# A nanobody against a RidA family protein

The target was a RidA family protein from Pseudomonadota.

Target sequence: MSAKPPLSPARVVGNLVFTSGQLARGADGAIVAGGIEAQAKQVMANLAEVLADNGCTPADVVKVTAWLTDASYGAAFNAAYREVFGEPYPARSTVVSGLLAPDALIEVEAIALKP

Starting nanobody, numbered sequentially along the chain: QVQLQESGGGLVQAGGSLRLSCTASGRLSYFQVVGWFRQAPGKDREFVAAIKVASGSTDNAGSVKGRFTISRDNAKNTVYLQMNSLKPEDTAVYYCAASYGKTAGDSSYYQYWGQGTQVTVSS

Backbone model:
């Protein structure tokens, strides 16, 4: 088991919850197989789990930032995103960027307001 | 980390009934959908029934409509599958699954799965 990275899954300041960026890690800690469609589903589930650990649902999210390694991944990201979020949608930034973890195609973070 | 645990499976004669339970280690209210899937030997896993946790609305596969009823008890963190008028064709391992997403009938949208409980319907 490798050393714990120097980050918190989330930090709470007042009633705001700031999550770390989520990668598509499955239960074994590895990036899931299946390309962007599988990774986007896993990233959104991991994000929802961190929110739940801090007393929030996706309905409490006000801002999302997403990094995709390729512009062509936008449609798959939006499909997974619509599965978890509904109207009114969070404000969102989505950009193309490299990611530090090997095999990762997507990273997503959120800011939520505790109810 | 959320864990799901099924119970209530067993051997039953055709025409009989069973009630399956699925208990979550965390709060059910954080999921949008909880569902039941089943897998018979040599077959693909198939959708059985799902419930939207907030509204209580349900969706059933055509093959079990009118015979199986899914319900939930949020206070007990438990989802139930009442199976009536059982047929030998219902023999399978039944899995409980939970999703933070909205889709009910597609197993690829469920990230959390129980270990399964065997249901065997004898003729």
């Amino acid at each position: 088991m490798s050393a714990k990275p120097p980050l918190s899954p989330a930090r709470v300041v007042g009633n705001l919850v700031f999550t770390s960026g989520q990668l598509a890690r499955g239960a074994d800690g590895a990036i899931v197989a299946g390309g962007i469609e599988a990774q986007a589903k896993q990233v959104m589930a991991n994000l929802a789990e961190v929110l739940a650990d801090n007393g929030c649902t996706p309905a409490d999210v006000v801002k999302v930032t997403a990094w995709l390694t390729d512009a062509s991944y936008g449609a798959a990201f939006n499909a997974a995103y619509r599965e978890v979020f509904g109207e009114p949608y969070p404000a969102r930034s989505t950009v193309v960027s490299g990611l530090l973890a090997p095999d990762a195609l997507i990273e997503v973070e959120a800011i939520a307001l505790k109810p | 980390q959320v864990q799901l645990q099924e119970s209530g499976g067993g051997l039953v004669q055709a025409g009989g009934s069973l009630r399956l339970s699925c208990t979550a280690s965390g709060r059910l209210s954080y999921f949008q959908v909880v569902g039941w899937f089943r897998q018979a030997p040599g077959k693909d896993r198939e959708f059985v029934a799902a419930i939207k946790v907030a509204s209580g609305s349900t969706d059933n596969a055509g093959s079990v409509k009118g015979r199986f009823t899914i319900s939930r008890d949020n206070a007990k963190n438990t989802v139930y599958l009442q199976m009536n008028s059982l047929k030998p064709e219902d023999t399978a391992v039944y899995y409980c699954a939970a999703s933070y997403g909205k889709t009910a009938g597609d197993s690829s949208y469920y990230q959390y799965w129980g270990q399964g409980t065997q249901v065997t319907v004898s003729s």

All structures and binding effects described here are computational predictions, not measurements.

## CDR3 beside target Glu83 and Lys41

The first step changed glycine 101 to serine in the nanobody's CDR3, and computed binding went up. The glycine had only grazed target Glu83, near the end of a helix, whereas the serine rested against it. A small side chain probably filled space that glycine had left empty. Although binder Gln32 lost its hydrogen bond to the backbone of target Val84, Ser101 was carried forward.

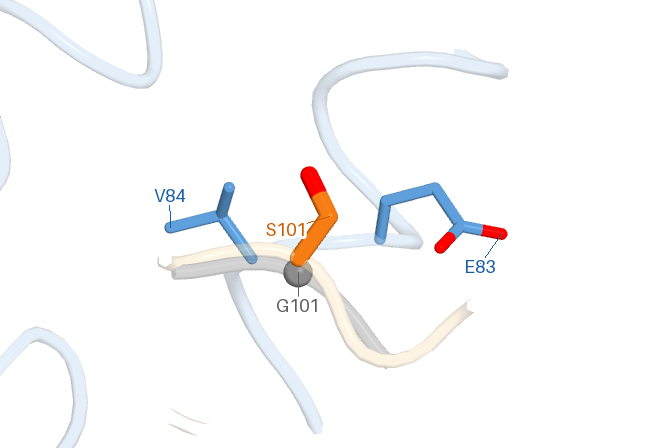
Glycine 101 to serine, with the old side chain in gray, the new one in orange, and target Glu83 and Val84 in blue. Throughout, dashed lines are the polar contacts of just the one model drawn; the description keeps to bonds found in a majority of the models.

Next door, changing lysine 102 to aspartate was predicted to destabilize the complex severely. The lysine had lain against target Glu83 and used its own backbone to hydrogen-bond with that residue. The variant could not be placed reliably, so its contacts are unknown, but a short, negative side chain would plausibly be repelled by the glutamate. Lys102 stayed.

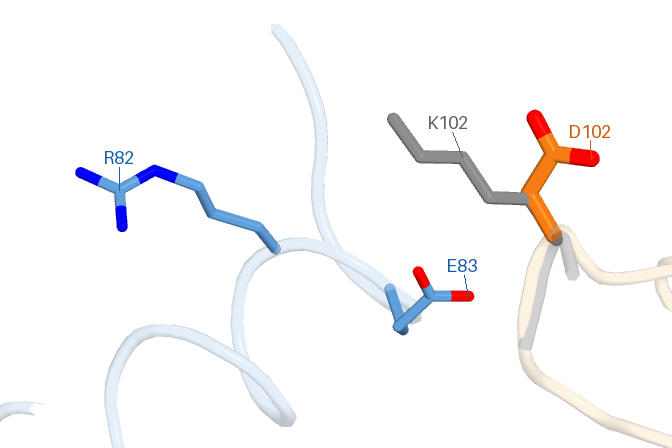
Lysine 102 to aspartate, with the variant laid onto the earlier design's pose beside target Arg82 and Glu83.

Further along CDR3, serine 108 to glutamate was strongly disfavored by the calculation. The serine's hydrogen bond to target Lys41 became a salt bridge, which on paper looks like a gain, so the contacts do not explain the result. Perhaps the longer side chain fitted poorly, or stripping water from its charge cost more than the pairing returned. The serine was retained.

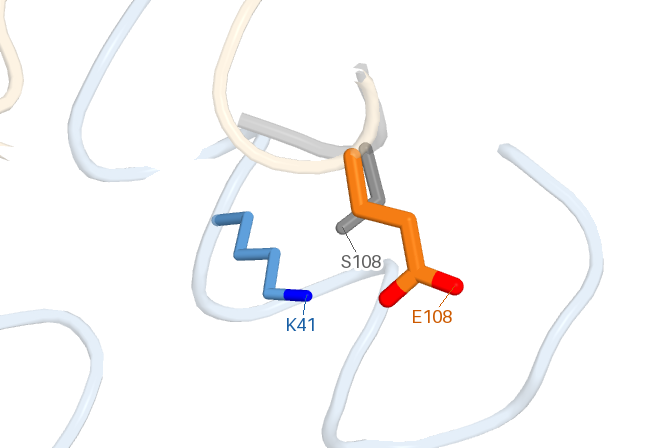
Serine 108 to glutamate, shown with target Lys41.

## CDR1 and CDR2 at the target's Gly55 to Thr57 loop

In CDR1, changing tyrosine 30 to isoleucine sent computed binding sharply down. The tyrosine had stretched from target Ala52, in a helix, across Gly55, Cys56 and Thr57 in the following loop, but isoleucine reached only Ala52. Elsewhere, binder Gln32 and Lys102 gained hydrogen bonds to the target backbone at Val84 and Phe85, respectively, while binder Tyr112 stopped leaning on target Glu49. A broad, flat ring seems to cover this surface in a way that a shorter, branched side chain cannot, and Tyr30 was kept.

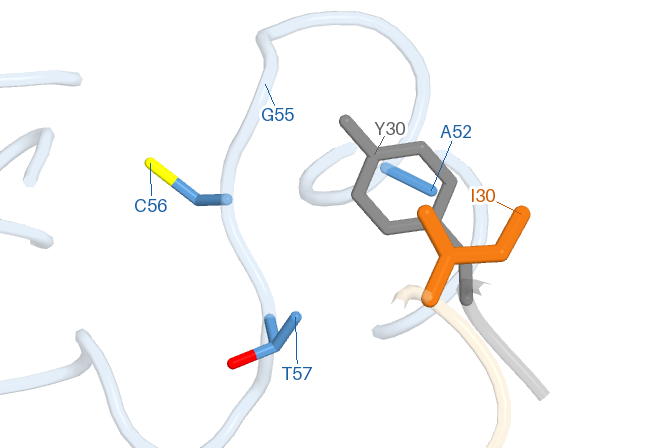
Tyrosine 30 to isoleucine, with target Ala52, Gly55, Cys56 and Thr57.

With alanine 54 changed to arginine in CDR2, the nanobody was predicted to bind more tightly. The alanine had made no lasting contact, and the arginine only brushed target Thr57. A hydrogen bond also appeared between the backbone of binder Val2 and target Glu49. These modest changes offered no clear explanation, but the variant, carrying Arg54 and Ser101, became the best design so far.

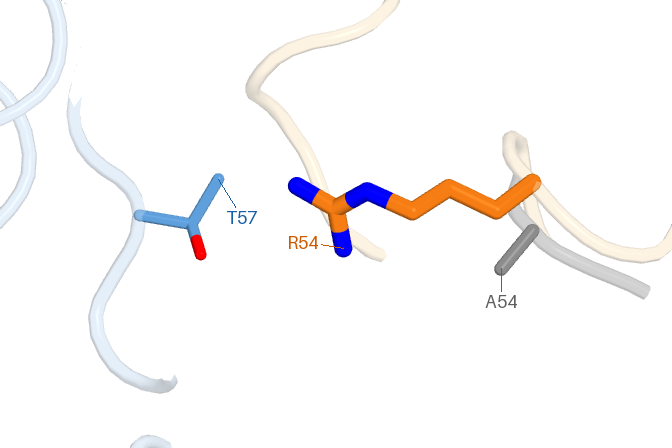
Alanine 54 to arginine, shown with target Thr57.

## CDR3 and the target's helices

The next step combined two CDR3 substitutions, serine 101 to phenylalanine and alanine 104 to valine, and the pair was predicted to stabilize the complex. Where the serine had touched only target Glu83, the phenylalanine lay against Lys41, Met44 and Ala45 on one target helix and Glu83 and Val84 on another. Those residues offer a ring plenty of nonpolar surface, including the carbon stems of the charged side chains. Binder position 104 made no steady contact as either alanine or valine.

Binder Lys102 also gained a hydrogen bond to the backbone of target Phe85, while the one from binder Val2 to target Glu49 disappeared. The ring's broader contact is a plausible explanation, but neither substitution was tried alone, so the gain belongs to the pair. Both were carried forward.

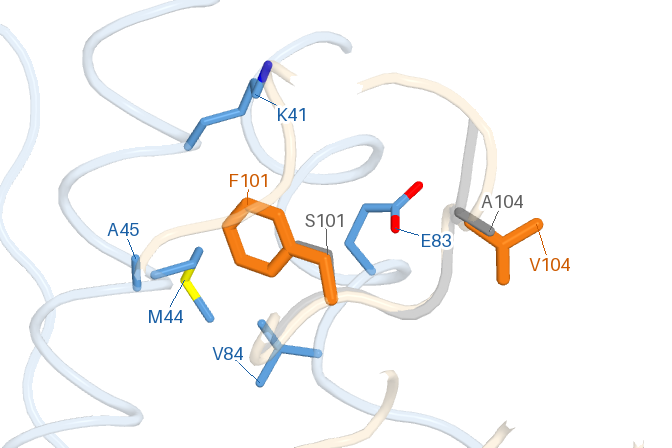
Serine 101 to phenylalanine and alanine 104 to valine, with target Lys41, Met44, Ala45, Glu83 and Val84.

When serine 108 was changed to phenylalanine, computed binding went down. The ring leaned against target Lys41 but could not replace the serine's hydrogen bond to it. Taken with the earlier glutamate, this suggested a position suited to a small polar side chain, since both larger replacements reached the lysine and still fared worse. Ser108 remained.

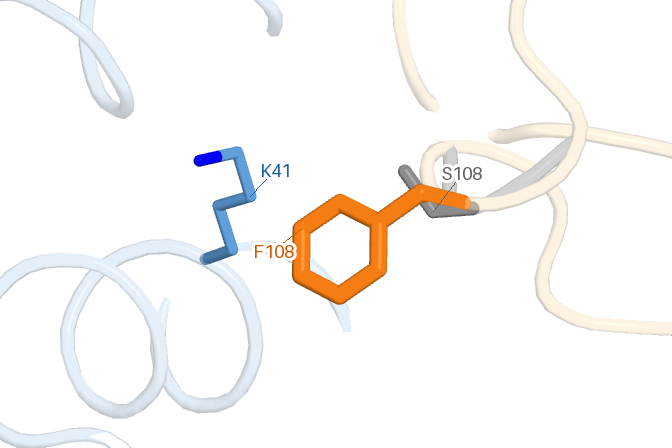
Serine 108 to phenylalanine, shown with target Lys41.

Changing glycine 105 to arginine left predicted binding essentially unchanged. Neither residue held a contact with the target, so this part of CDR3 apparently had room for a long, charged side chain but offered it no partner. The substitution was not adopted.

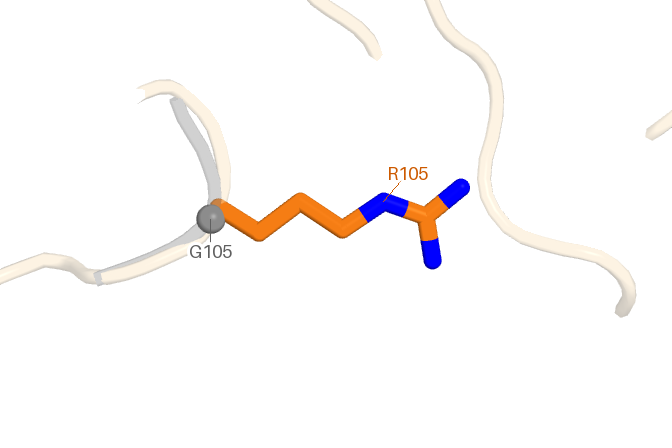
Glycine 105 to arginine, with no target residue close enough to be drawn.

The step from phenylalanine 101 to tryptophan gave a design predicted to bind far more weakly. The phenylalanine had spanned the two target helices, whereas the calculation found no dependable placement for the tryptophan variant. With no new contacts to inspect, one can only infer that a site which accepted glycine, serine and phenylalanine was too tight, or poorly shaped, for the larger double ring. Phe101 stayed.

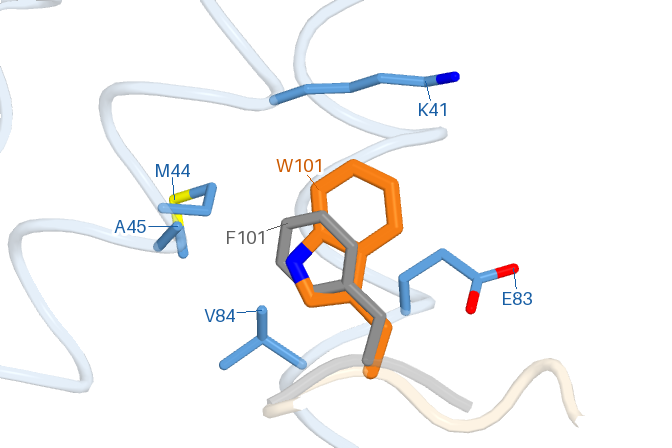
Phenylalanine 101 to tryptophan, with target Lys41, Met44, Ala45, Glu83 and Val84.

## The CDRs around target Ala45 to Thr57

Back in CDR1, serine 29 to aspartate made no appreciable difference to computed binding. Although adjacent to binder Tyr30, this position had no steady hold on the target before or after, and the added charge presumably met nothing to attract or repel. The design kept its serine.

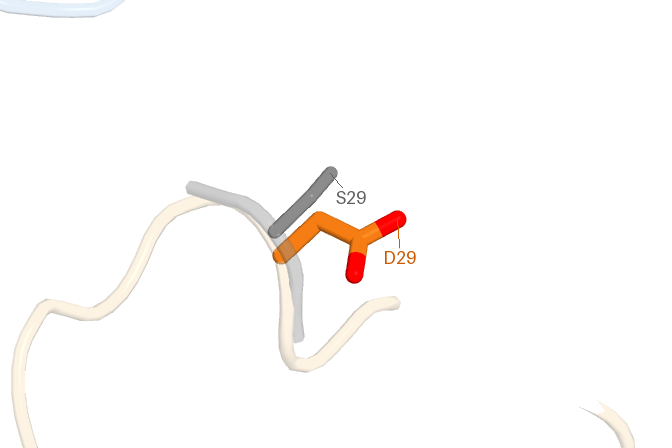
Serine 29 to aspartate, with no target residue near enough to be shown.

In CDR3, tyrosine 100 to proline was predicted to destabilize the complex greatly. The tyrosine had rested on target Ala48 and Glu49, while proline touched Ala45 and Ala48 and no longer reached the glutamate. Binder Gln32 regained its hydrogen bond to the backbone of target Val84, evidently without compensating. Proline both removes the aromatic surface and restricts the backbone, and either could have mattered immediately before binder Phe101. Tyr100 was retained.

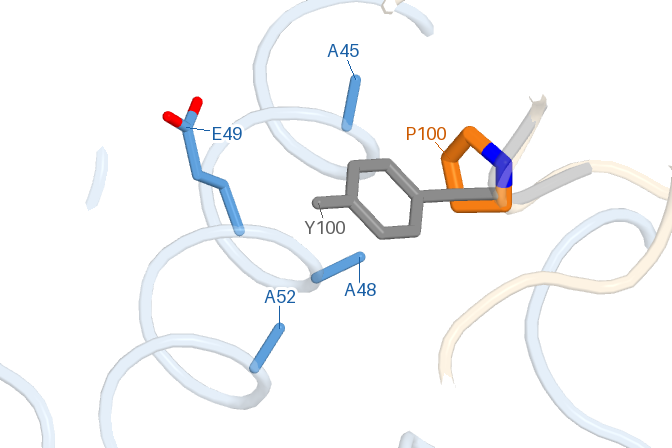
Tyrosine 100 to proline, with target Ala45, Ala48, Glu49 and Ala52.

Two CDR3 substitutions then came together, tyrosine 100 to aspartate and tyrosine 112 to lysine, and computed binding fell steeply. Asp100 kept contact with target Ala48 but lost Glu49, while Lys112 made a salt bridge to Glu49 in place of the tyrosine's hydrogen bond. The bond from binder Gln32 to target Val84 appeared again.

Aspartate, like proline, removed the ring at position 100, and it also brought negative charge near the target's glutamate. That could account for the loss, although this step could not separate the two substitutions. Neither was kept.

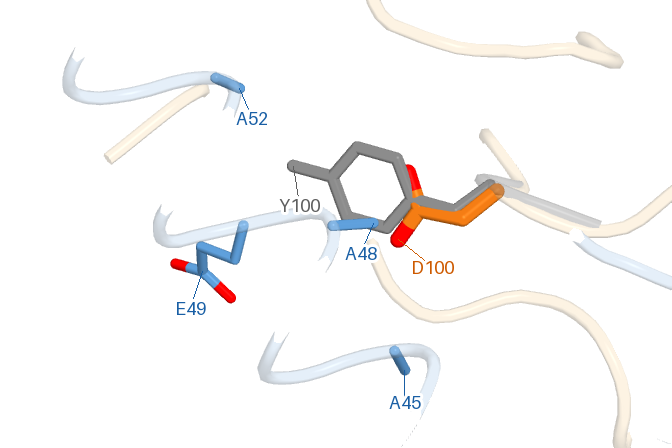
Tyrosine 100 to aspartate, with target Ala45, Ala48, Glu49 and Ala52.

In CDR2, the calculation was indifferent to changing arginine 54 to asparagine. The arginine's glancing touch on target Thr57 vanished, and asparagine made no steady contact in its place. The earlier gain over alanine therefore probably required neither that touch nor a positive charge, and its cause remained unclear. Arg54 stayed in the design.

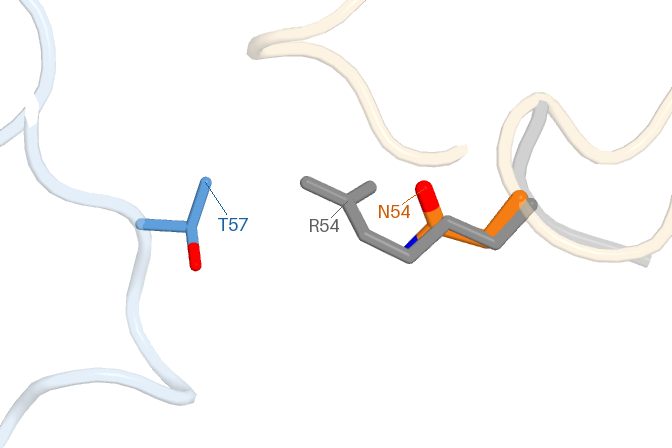
Arginine 54 to asparagine, shown with target Thr57.

Pairing tyrosine 30 to valine in CDR1 with tyrosine 100 to proline in CDR3 was heavily disfavored by the calculation. Valine, like isoleucine before it, touched target Ala52 but left the Gly55 to Thr57 loop uncovered, and proline again traded target Glu49 for Ala45. Because proline alone had already caused a large predicted loss, the valine's share could not be judged. Both tyrosines remained.

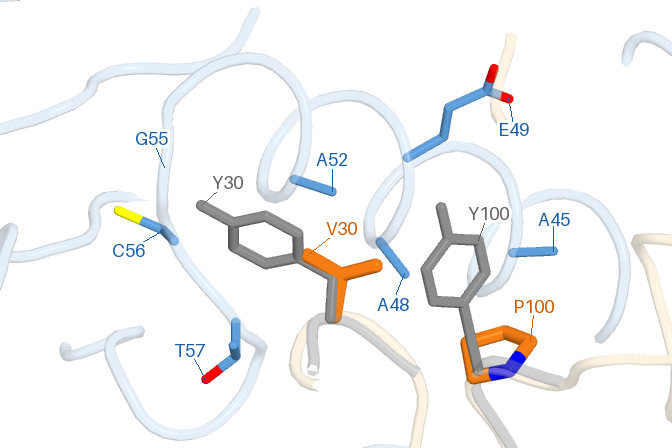
Tyrosine 30 to valine and tyrosine 100 to proline, with target Ala45, Ala48, Glu49, Ala52 and Gly55 to Thr57.

## The C-terminal side of CDR3

After tyrosine 112 was changed to asparagine, the nanobody was predicted to bind about as tightly as the best design so far. The hydrogen bond to target Glu49 was lost and nothing replaced it. That bond was apparently worth little, as often happens when water can satisfy the same groups. This also hinted that position 100 mattered more in the earlier aspartate and lysine pair, though Lys112 was never tested alone. Tyr112 was left in place.

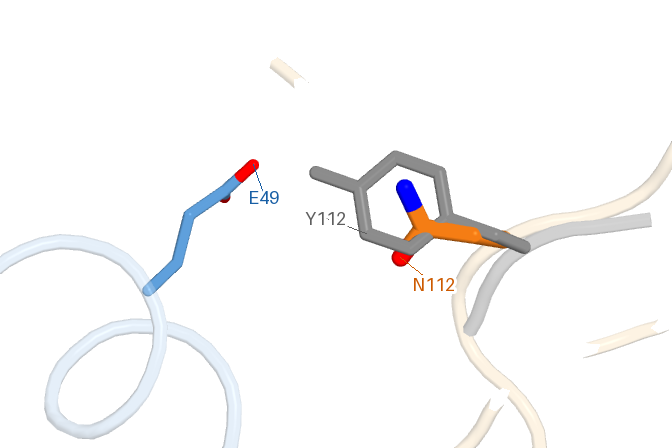
Tyrosine 112 to asparagine, shown with target Glu49.

Changing tyrosine 109 to glutamine lowered computed binding. The tyrosine had lain against target Lys41 and Glu83, and glutamine only skimmed them. A flexible polar side chain was probably a poor substitute for a ring resting along these long side chains, and the substitution was dropped.

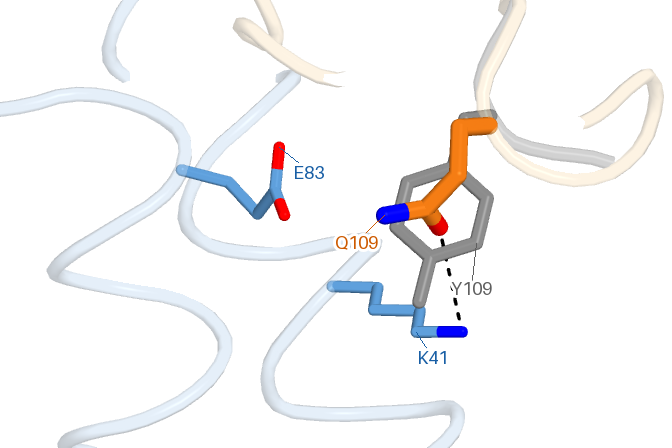
Tyrosine 109 to glutamine, with target Lys41 and Glu83.

## The whole interface

The best design overall carried alanine 54 to arginine, glycine 101 to phenylalanine (by way of serine) and alanine 104 to valine. It was predicted to bind far more tightly than the starting nanobody, and its interface was modelled with confidence.

Final sequence: QVQLQESGGGLVQAGGSLRLSCTASGRLSYFQVVGWFRQAPGKDREFVAAIKVRSGSTDNAGSVKGRFTISRDNAKNTVYLQMNSLKPEDTAVYYCAASYFKTVGDSSYYQYWGQGTQVTVSS

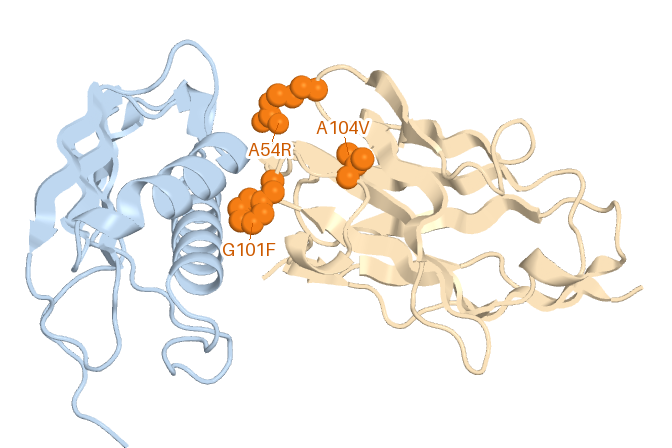
The whole final complex, with the target in pale blue, the binder in pale orange and the side chains that differ from the start as orange spheres.

Against this target, the predictions favor aromatic rings spread over two helices and an adjoining loop. Binder Tyr30 covered target Ala52 and Gly55 to Thr57, Tyr100 covered target Ala48 and Glu49, and Tyr109 lay along target Lys41 and Glu83. Binder Phe101, favored together with Val104, bridged the helices.

Around these rings, the predictions favor a small hydrogen-bonding side chain at binder position 108, facing target Lys41, and lysine over aspartate at 102. In the final model, Lys102 hydrogen-bonded to the backbone of target Arg82 and Phe85, and it joined binder Gln32 and Thr103, neither of which was varied, in bonding to target Glu83. Binder positions 29, 54, 105 and 112 each tolerated a replacement.

The calculations argue against trading the rings at 30, 100 and 109 for smaller side chains, enlarging 101 to tryptophan, putting an acid at 102, or adding bulk at 108. Nor was a new salt bridge enough on its own, since both variants that gained one were predicted to bind far more weakly.